# Editing a minibinder against a Brevundimonas RelE/ParE family toxin

The target is a type II toxin-antitoxin system RelE/ParE family toxin from an unclassified Brevundimonas.

Target sequence, possibly one domain of the protein: MKDEARLKFTARARRDLDGARAWLMQPGSGRKAHNRYVAILRALLDLQHHPLRWATSEHIGVRKRSVEGHSLLYQISRDGEFVTVLRIFGPYQDRTSL

Starting design, a 63-residue minibinder: MPSLSAKEYIALLMLKLNESASKEDQLHINKSIVDFMKEEGVSTSKFSKEDQKRVEEIIKEVQ

Co-folded model of the target and the binder:
């Protein structure tokens, strides 16, 4: 298994990121909200490195990393070349379906 | 963003934060963007001309 992978985002994961920004960056939000969103973005990029570090989820073949109240759900390709972010769930979302 | 790497995409998402922030928070965000791009080696060559100009302005502001 490779320790380094190329990171990809599904269209749904990109929409989830827009939703996370909108939830965190509401009018009147301060620097802590900005820092939390940046931490999520950095955690997503960090999935490229040693992607097996984080636990498996209840969905077969899907791993989960928790950061700033959000769950980053991702898959590792069979050859270990790619990490694909499937979903980014916030505390405001139903987490029962992908 | 078919040609953008993950780190290039993430840098562009950080630029969007700057657009909606108060003036006081903009300096904080700008420092975060510059630090990220430097740490990750993000090039702006694939960004739009508008976004390239935005990054150049941000770099000058935090110097």
């Amino acid at each position: 298994m490779k320790d380094e992978a190329r990171l990809k985002f599904t269209a749904r994961a990109r929409r989830d990121l827009d939703g996370a920004r909108a939830w965190l960056m509401q009018p009147g939000s301060g620097r802590k909200a900005h820092n939390r969103y940046v931490a999520i973005l950095r955690a997503l990029l960090d999935l490229q490195h040693h992607p097996l570090r984080w636990a498996t989820s209840e969905h077969i073949g899907v791993r989960k990393r928790s950061v700033e109240g959000h769950s980053l759900l991702y898959q590792i390709s069979r050859d270990g070349e790619f990490v694909t972010v499937l979903r980014i769930f916030g505390p405001y979302q139903d987490r029962t379906s992908l | 963003m078919p040609s953008l790497s993950a780190k290039e995409y993430i840098a562009l998402l950080m630029l969007k934060l700057n657009e909606s922030a108060s003036k006081e928070d903009q300096l904080h965000i700008n420092k975060s963007i510059v630090d990220f791009m430097k740490e990750e080696g993000v090039s702006t060559s694939k960004f739009s001309k508008e976004d390239q100009k935005r990054v150049e302005e941000i770099i000058k502001e935090v110097q």

All structures and binding effects described here are computed predictions, not laboratory measurements.

## Candidate 1: H28N

With H28N, predicted affinity decreases sharply. In the starting design, which is our first working design, H28 on the binder's second helix rests against target R31 and hydrogen bonds to target N35. Asparagine can also form hydrogen bonds, but it is shorter and has no ring. The candidate cannot be placed reliably on the target, which suggests that polarity alone is not enough here.

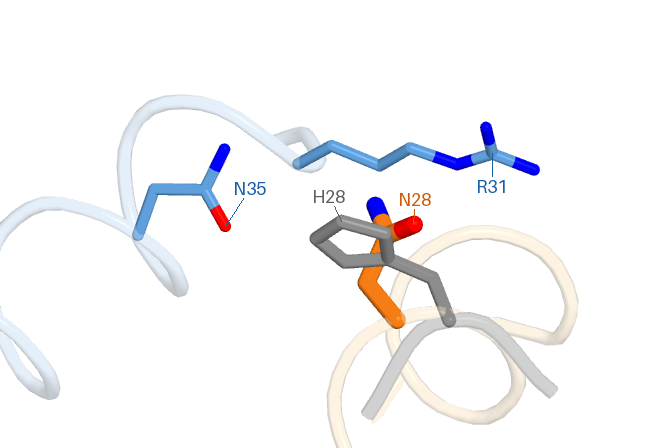
H28N laid onto the earlier design's pose near target R31 and N35, with the old side chain in gray, the new one in orange and target residues in blue. Throughout, dashed lines are the polar contacts of just the one model drawn; the text counts only contacts that most of the models share.

## Candidate 2: I10P

I10P brings a large decrease in predicted affinity. Binder I10, in the first helix, lies against the hydrophobic target residues L41 and L45. Proline lacks the backbone NH that a helix needs for hydrogen bonding, so it may distort the helix as well as remove this packing. No dependable binding arrangement emerges.

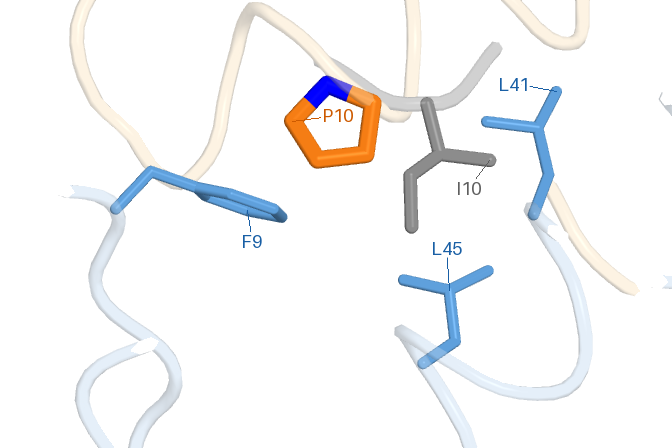
I10P with target F9, L41 and L45.

## Candidate 3: S5T

Predicted affinity is essentially unchanged by S5T. The position sits in a binder loop just before the first helix, and neither serine nor threonine keeps a consistent contact with the target. The added methyl group apparently has little to act on, and the working design retains serine.

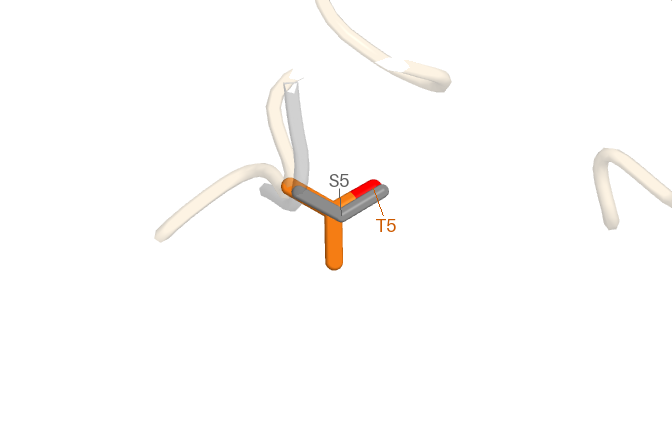
S5T, with no target residue close enough to be drawn.

## Candidate 4: K7Y

After K7Y, predicted affinity decreases steeply. Binder K7, in the first helix, touches target L45, as a lysine can through the hydrocarbon part of its side chain. Tyrosine trades that flexible, charged chain for a rigid ring. The candidate's position on the target is uncertain, so there are no trustworthy new contacts to explain the loss.

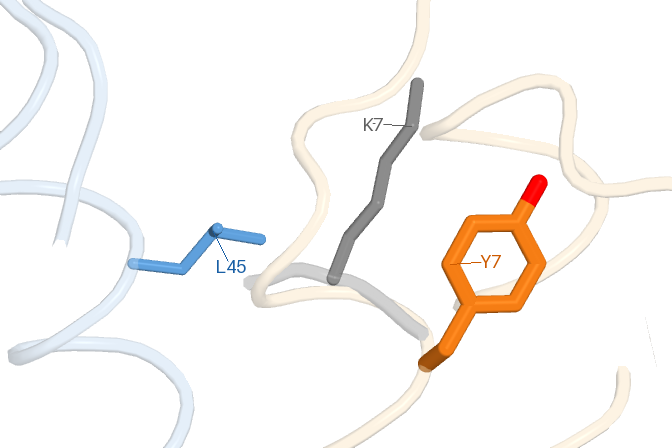
K7Y laid onto the earlier design's pose, beside target L45.

## Candidate 5: H28S

H28S decreases predicted affinity by a wide margin. Serine is probably too short to reproduce the histidine's packing against target R31 or its hydrogen bond to target N35, and the complex is no longer modelled with confidence. Together with H28N, this suggests that a small polar group cannot stand in for the ring.

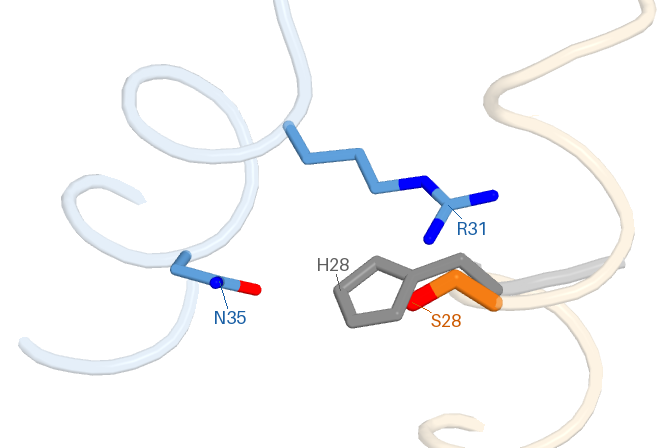
H28S laid onto the earlier design's pose, near target R31 and N35.

## Candidate 6: Y9Q

For Y9Q, the decrease in predicted affinity is large. Y9 extends from the binder's first helix to meet target F9 and R14. An aromatic ring suits both neighbors, offering a broad face to a phenyl group and to an arginine side chain. Glutamine is narrower and more polar, which may be why the candidate finds no convincing placement.

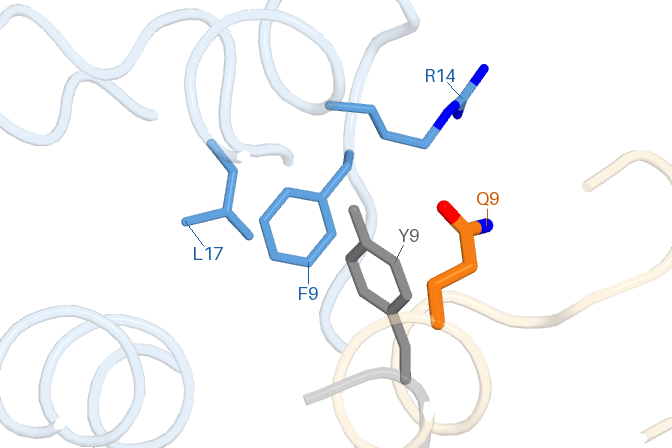
Y9Q with target F9, R14 and L17.

## Candidate 7: E39R

E39R causes a major decrease in predicted affinity. E39, on the binder's second helix, forms a salt bridge with target R42. Reversing its charge would turn that attraction into repulsion. This is a likely explanation, although the new complex is too uncertain to show where the arginine goes.

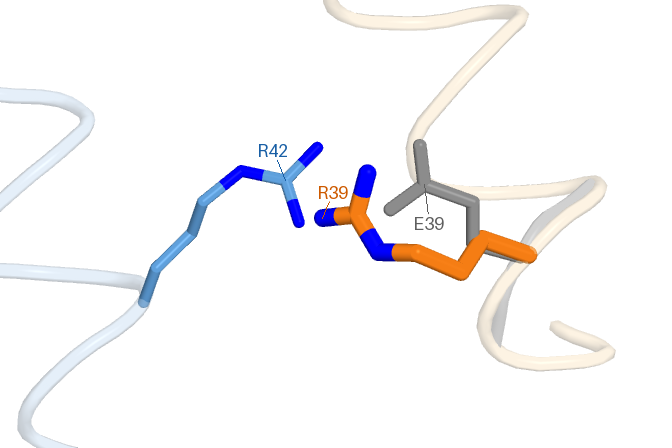
E39R laid onto the earlier design's pose, beside target R42.

## Candidate 8: E40K

Predicted affinity decreases with E40K. Binder E40, also in the second helix, leans against target L45. The lysine makes no lasting target contact, and the binder adopts a different pose. Since the glutamate has no salt bridge with the target, the cost could come from lost packing, the reversed charge or the shift as a whole.

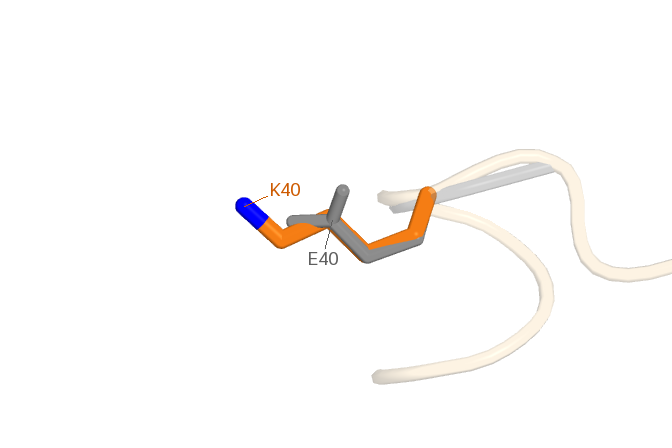
E40K with the old binder laid onto the new pose and no target residue close enough to be drawn.

## Candidate 9: I10L

With I10L, predicted affinity decreases greatly. Leucine keeps the isoleucine's contacts with target L41 and L45 and also reaches target F9, while binder M14 gains a contact with target V38. These contacts do not explain the loss. The two side chains differ only in where they branch, so precise shape may matter here, and a longer set of contacts need not mean a better fit.

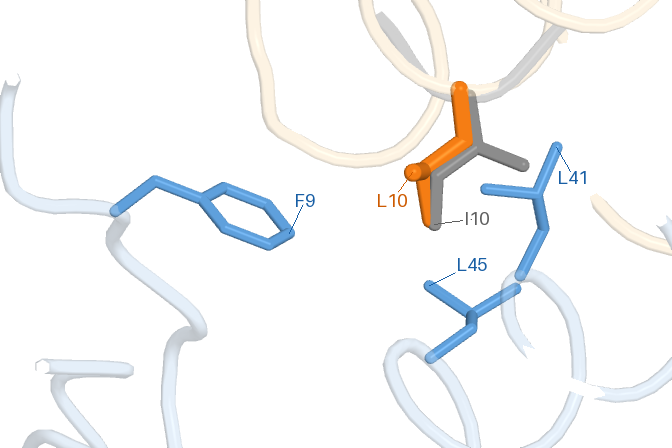
I10L with target F9, L41 and L45.

## Candidate 10: L17R + A21I

The pair L17R + A21I decreases predicted affinity sharply. Binder L17, in the first helix, nestles among target R21, M25, H34 and Y37, whereas binder A21, in a loop, only grazes target H34. Arginine would bring positive charge into a largely nonpolar site beside target R21, and isoleucine could crowd the loop. No reliable complex is obtained, and either edit could be responsible.

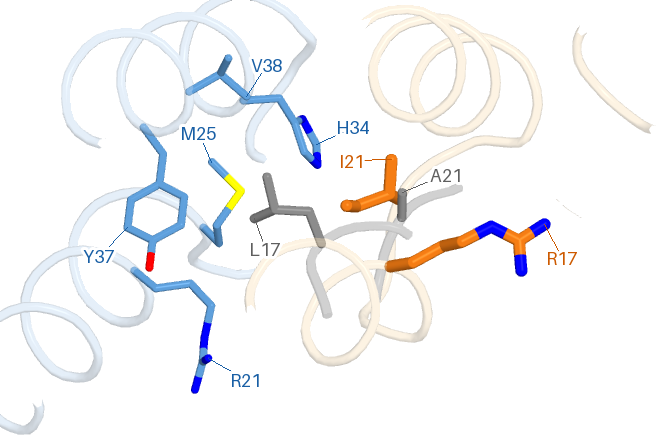
L17R + A21I laid onto the earlier design's pose, with target R21, M25, H34, Y37 and V38.

## Candidate 11: L13E

L13E increases predicted affinity. The leucine, in the binder's first helix, touches target L41. Glutamate keeps that contact, reaches target L17, forms a salt bridge with target R21 and hydrogen bonds to target Y37. It seems to suit a site with both nonpolar and polar partners, despite lying near the like-charged target D18.

Elsewhere, binder K16 comes to rest against target R21, and binder I10 loses contact with target L45. This candidate becomes the working design.

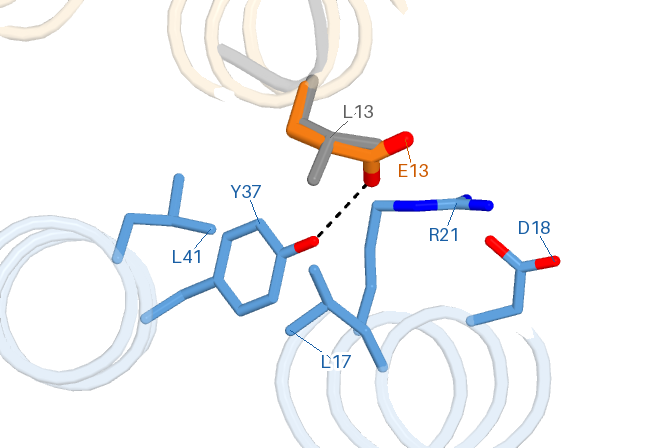
L13E with target L17, D18, R21, Y37 and L41.

## Candidate 12: H28F

Under H28F, predicted affinity decreases. Phenylalanine lies against target R31, H34 and N35, but cannot make the histidine's hydrogen bond to N35. Binder D25 also stops resting against target R31. Taken with the asparagine and serine results, this suggests that the position benefits from having a ring and hydrogen-bonding ability in the same side chain.

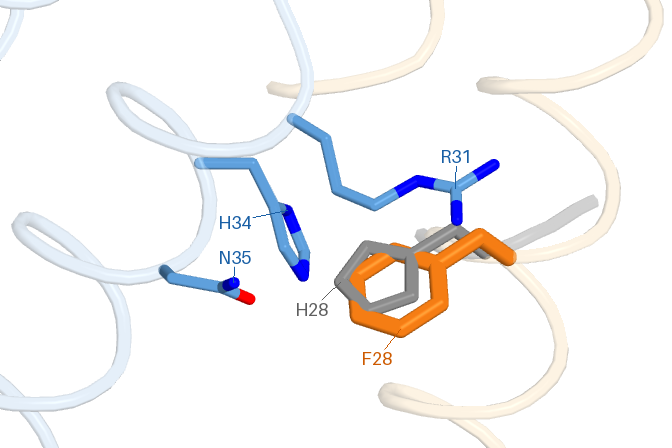
H28F with target R31, H34 and N35.

## Candidate 13: Y9L + E39R

Predicted affinity decreases heavily for Y9L + E39R. In the working design, binder Y9 touches target F9, R14 and L17, and leucine keeps only the first two. Arginine at binder position 39 gives up the salt bridge with target R42 and merely brushes target L45.

The rest of the interface rearranges. Binder I10 swaps target L41 for L45, binder H28 loses its hydrogen bond to target N35, and binder I29 leaves target H34, although binder A6 and E13 gain some packing. E39R was damaging alone, so the cost of Y9L cannot be separated out.

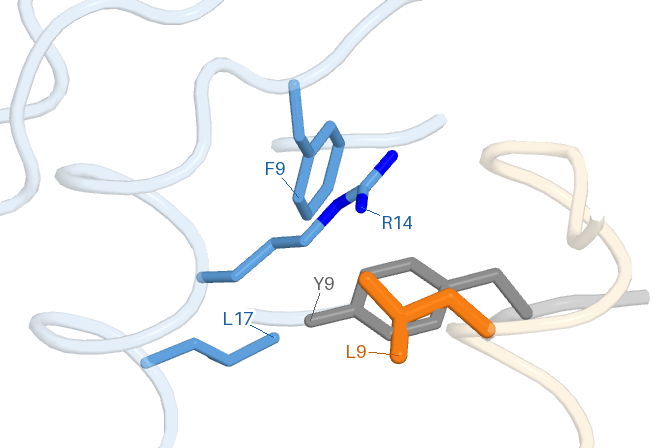
Y9L with target F9, R14 and L17.

## Candidate 14: F36T

F36T leaves predicted affinity about where it was. Binder F36, in the second helix, covers target R42 and L45, whereas threonine hydrogen bonds to R42. Binder A6 and I10 gain contact with target F9, and I10 regains target L45, while binder K7 and K16 lose their packing against target L45 and R21, respectively. These changes may roughly cancel. The ring appears replaceable, but the working design keeps it.

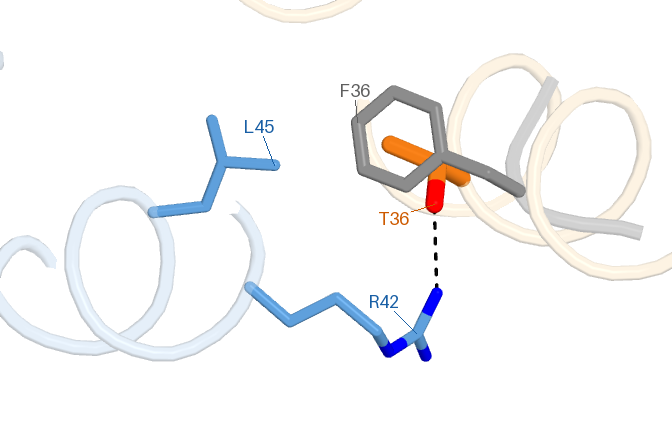
F36T with target R42 and L45.

## Candidate 15: E40A

A decrease in predicted affinity follows E40A. The glutamate lies against target L45, which the short alanine hardly reaches. Lysine also lost this contact, so both results fit the idea that glutamate's packing is useful. Both edits remove a negative charge too, and that may contribute.

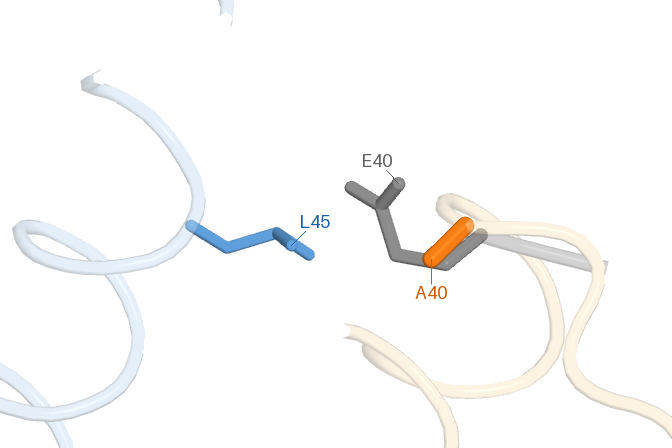
E40A beside target L45.

## Candidate 16: S20E

Predicted affinity increases with S20E. The serine, at the end of the binder's first helix, has no persistent target contact. The longer, negatively charged glutamate forms a salt bridge with target R21, which already pairs with binder E13. Binder D25 loses its packing and salt bridge with target R31, so the new pairing apparently outweighs that loss. The working design now carries L13E + S20E.

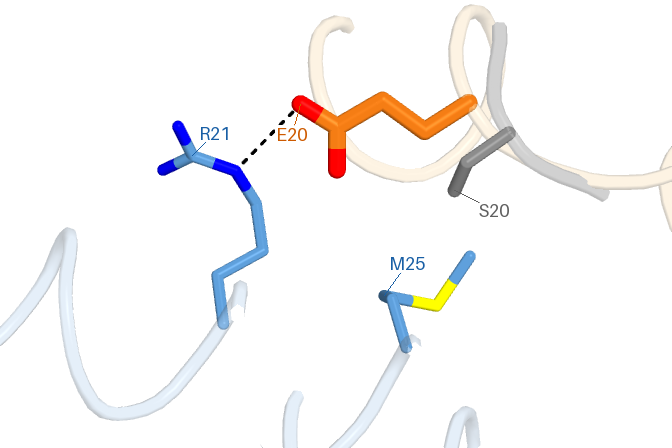
S20E with target R21 and M25.

## Candidate 17: M14Q + K16D

M14Q + K16D produces a large decrease in predicted affinity. Both positions are in the binder's first helix, where M14 touches target L41 and K16 lies against target R21 despite their like charges. Aspartate might seem a better partner for arginine, but it is short and would join the acidic E13 and E20 on the binder. Glutamine, meanwhile, puts a polar group at a hydrophobic contact. The modelled complex is unreliable, and neither edit can be singled out.

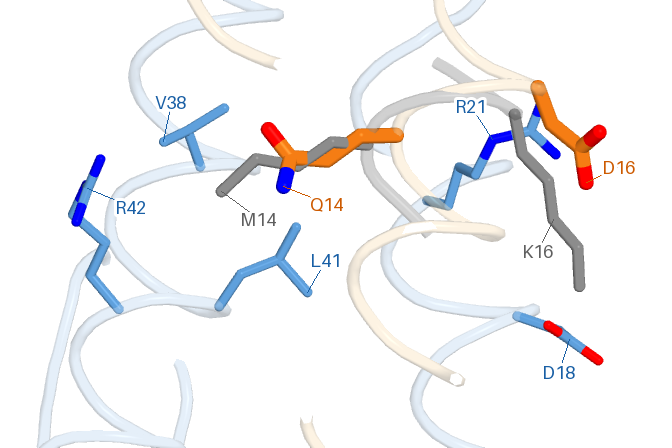
M14Q + K16D with target D18, R21, V38, L41 and R42.

## Candidate 18: K7Y + E13Y

With K7Y + E13Y, predicted affinity decreases. Binder Y7 keeps the contact with target L45 and adds packing and a hydrogen bond with target Q48. Binder Y13 touches target R14, L17 and L41 and hydrogen bonds to the backbone of R14, but gives up the glutamate's bonds to target R21 and Y37.

Binder I10 and L17 gain packing, while binder Y9, M14 and F36 lose contact with target L17, L41 and R42, respectively. Losing the glutamate's polar partners plausibly hurts, but K7Y was costly alone in the starting design, so the cause remains open.

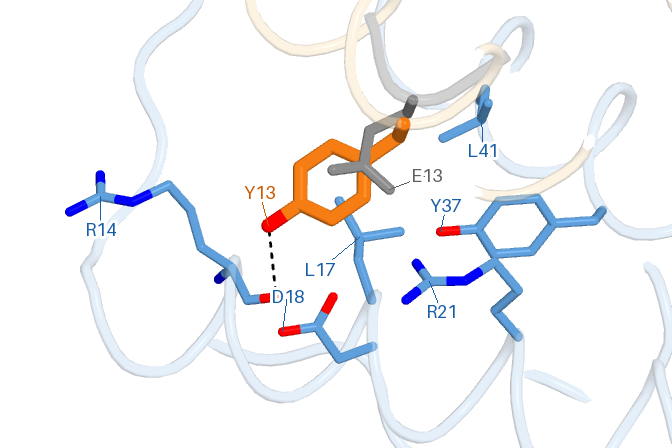
E13Y with target R14, L17, D18, R21, Y37 and L41.

## Candidate 19: N18R + E24K

N18R + E24K increases predicted affinity. Binder position 18 is in the first helix and position 24 in the second, and neither holds a regular target contact before or after. The contact gained is a hydrogen bond from binder H28 to target H34. The edits might act through helix positioning or overall charge, but the contacts do not establish how, or which edit matters. Both enter the working design.

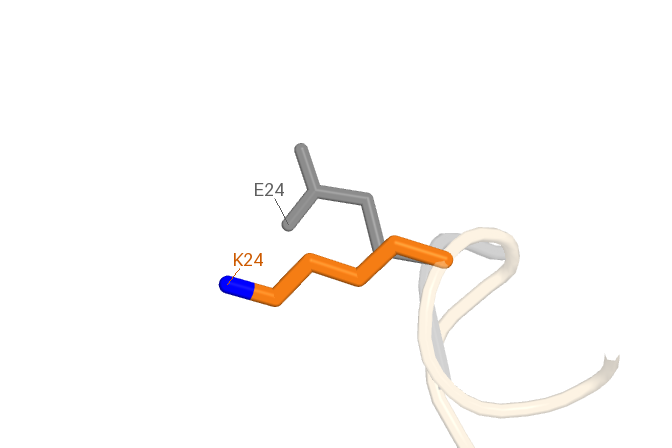
E24K, with no target residue close enough to be drawn.

## The final design

The best design overall carries L13E + N18R + S20E + E24K. Its predicted affinity is far higher than that of the starting design, and its interface is modelled with confidence.

Final sequence: MPSLSAKEYIALEMLKLREEASKKDQLHINKSIVDFMKEEGVSTSKFSKEDQKRVEEIIKEVQ

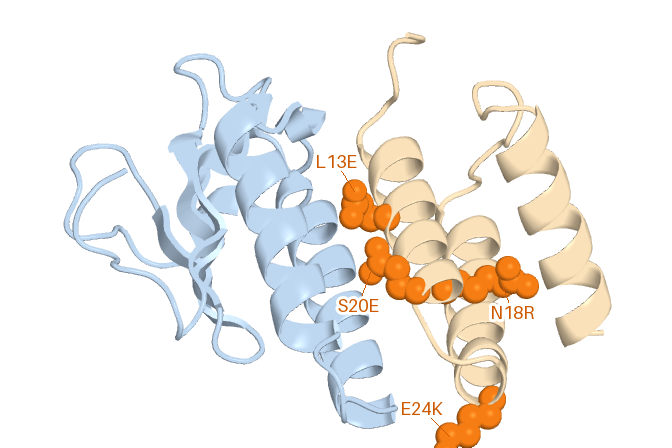
The whole final complex, with the target in pale blue, the binder in pale orange and the side chains that differ from the start as orange spheres.

## What this target wants from a binder

The predictions favor two helices that cover the target's nonpolar surface and offer acidic partners to its arginines R21 and R42. Binder E13 and E20 pair with target R21, with E13 also hydrogen bonding to target Y37, and binder E39 pairs with target R42. Not every salt bridge is indispensable, since predicted affinity increased even as the one to target R31 disappeared.

On the first helix, the predictions favor an aromatic residue at position 9 against target F9, R14 and L17, isoleucine at 10 against target L41, and lysine at 7 beside target L45. Binder M14 and L17 supply further hydrophobic packing, though each was edited only as part of a pair.

On the second helix, they favor histidine at 28, whose ring meets target R31 and hydrogen bonds to target H34 in the final design, and glutamate at 40 against target L45. Position 36 accepts phenylalanine or threonine, and loop position 5 accepts serine or threonine. Binder R18 and K24 are favored together, for reasons that remain unclear.

The predictions argue against proline or even leucine at binder position 10, glutamine at 9, tyrosine at 7, positive charge at 39, and lysine or alanine at 40. At position 28, they disfavor both small polar side chains and a ring that cannot hydrogen bond.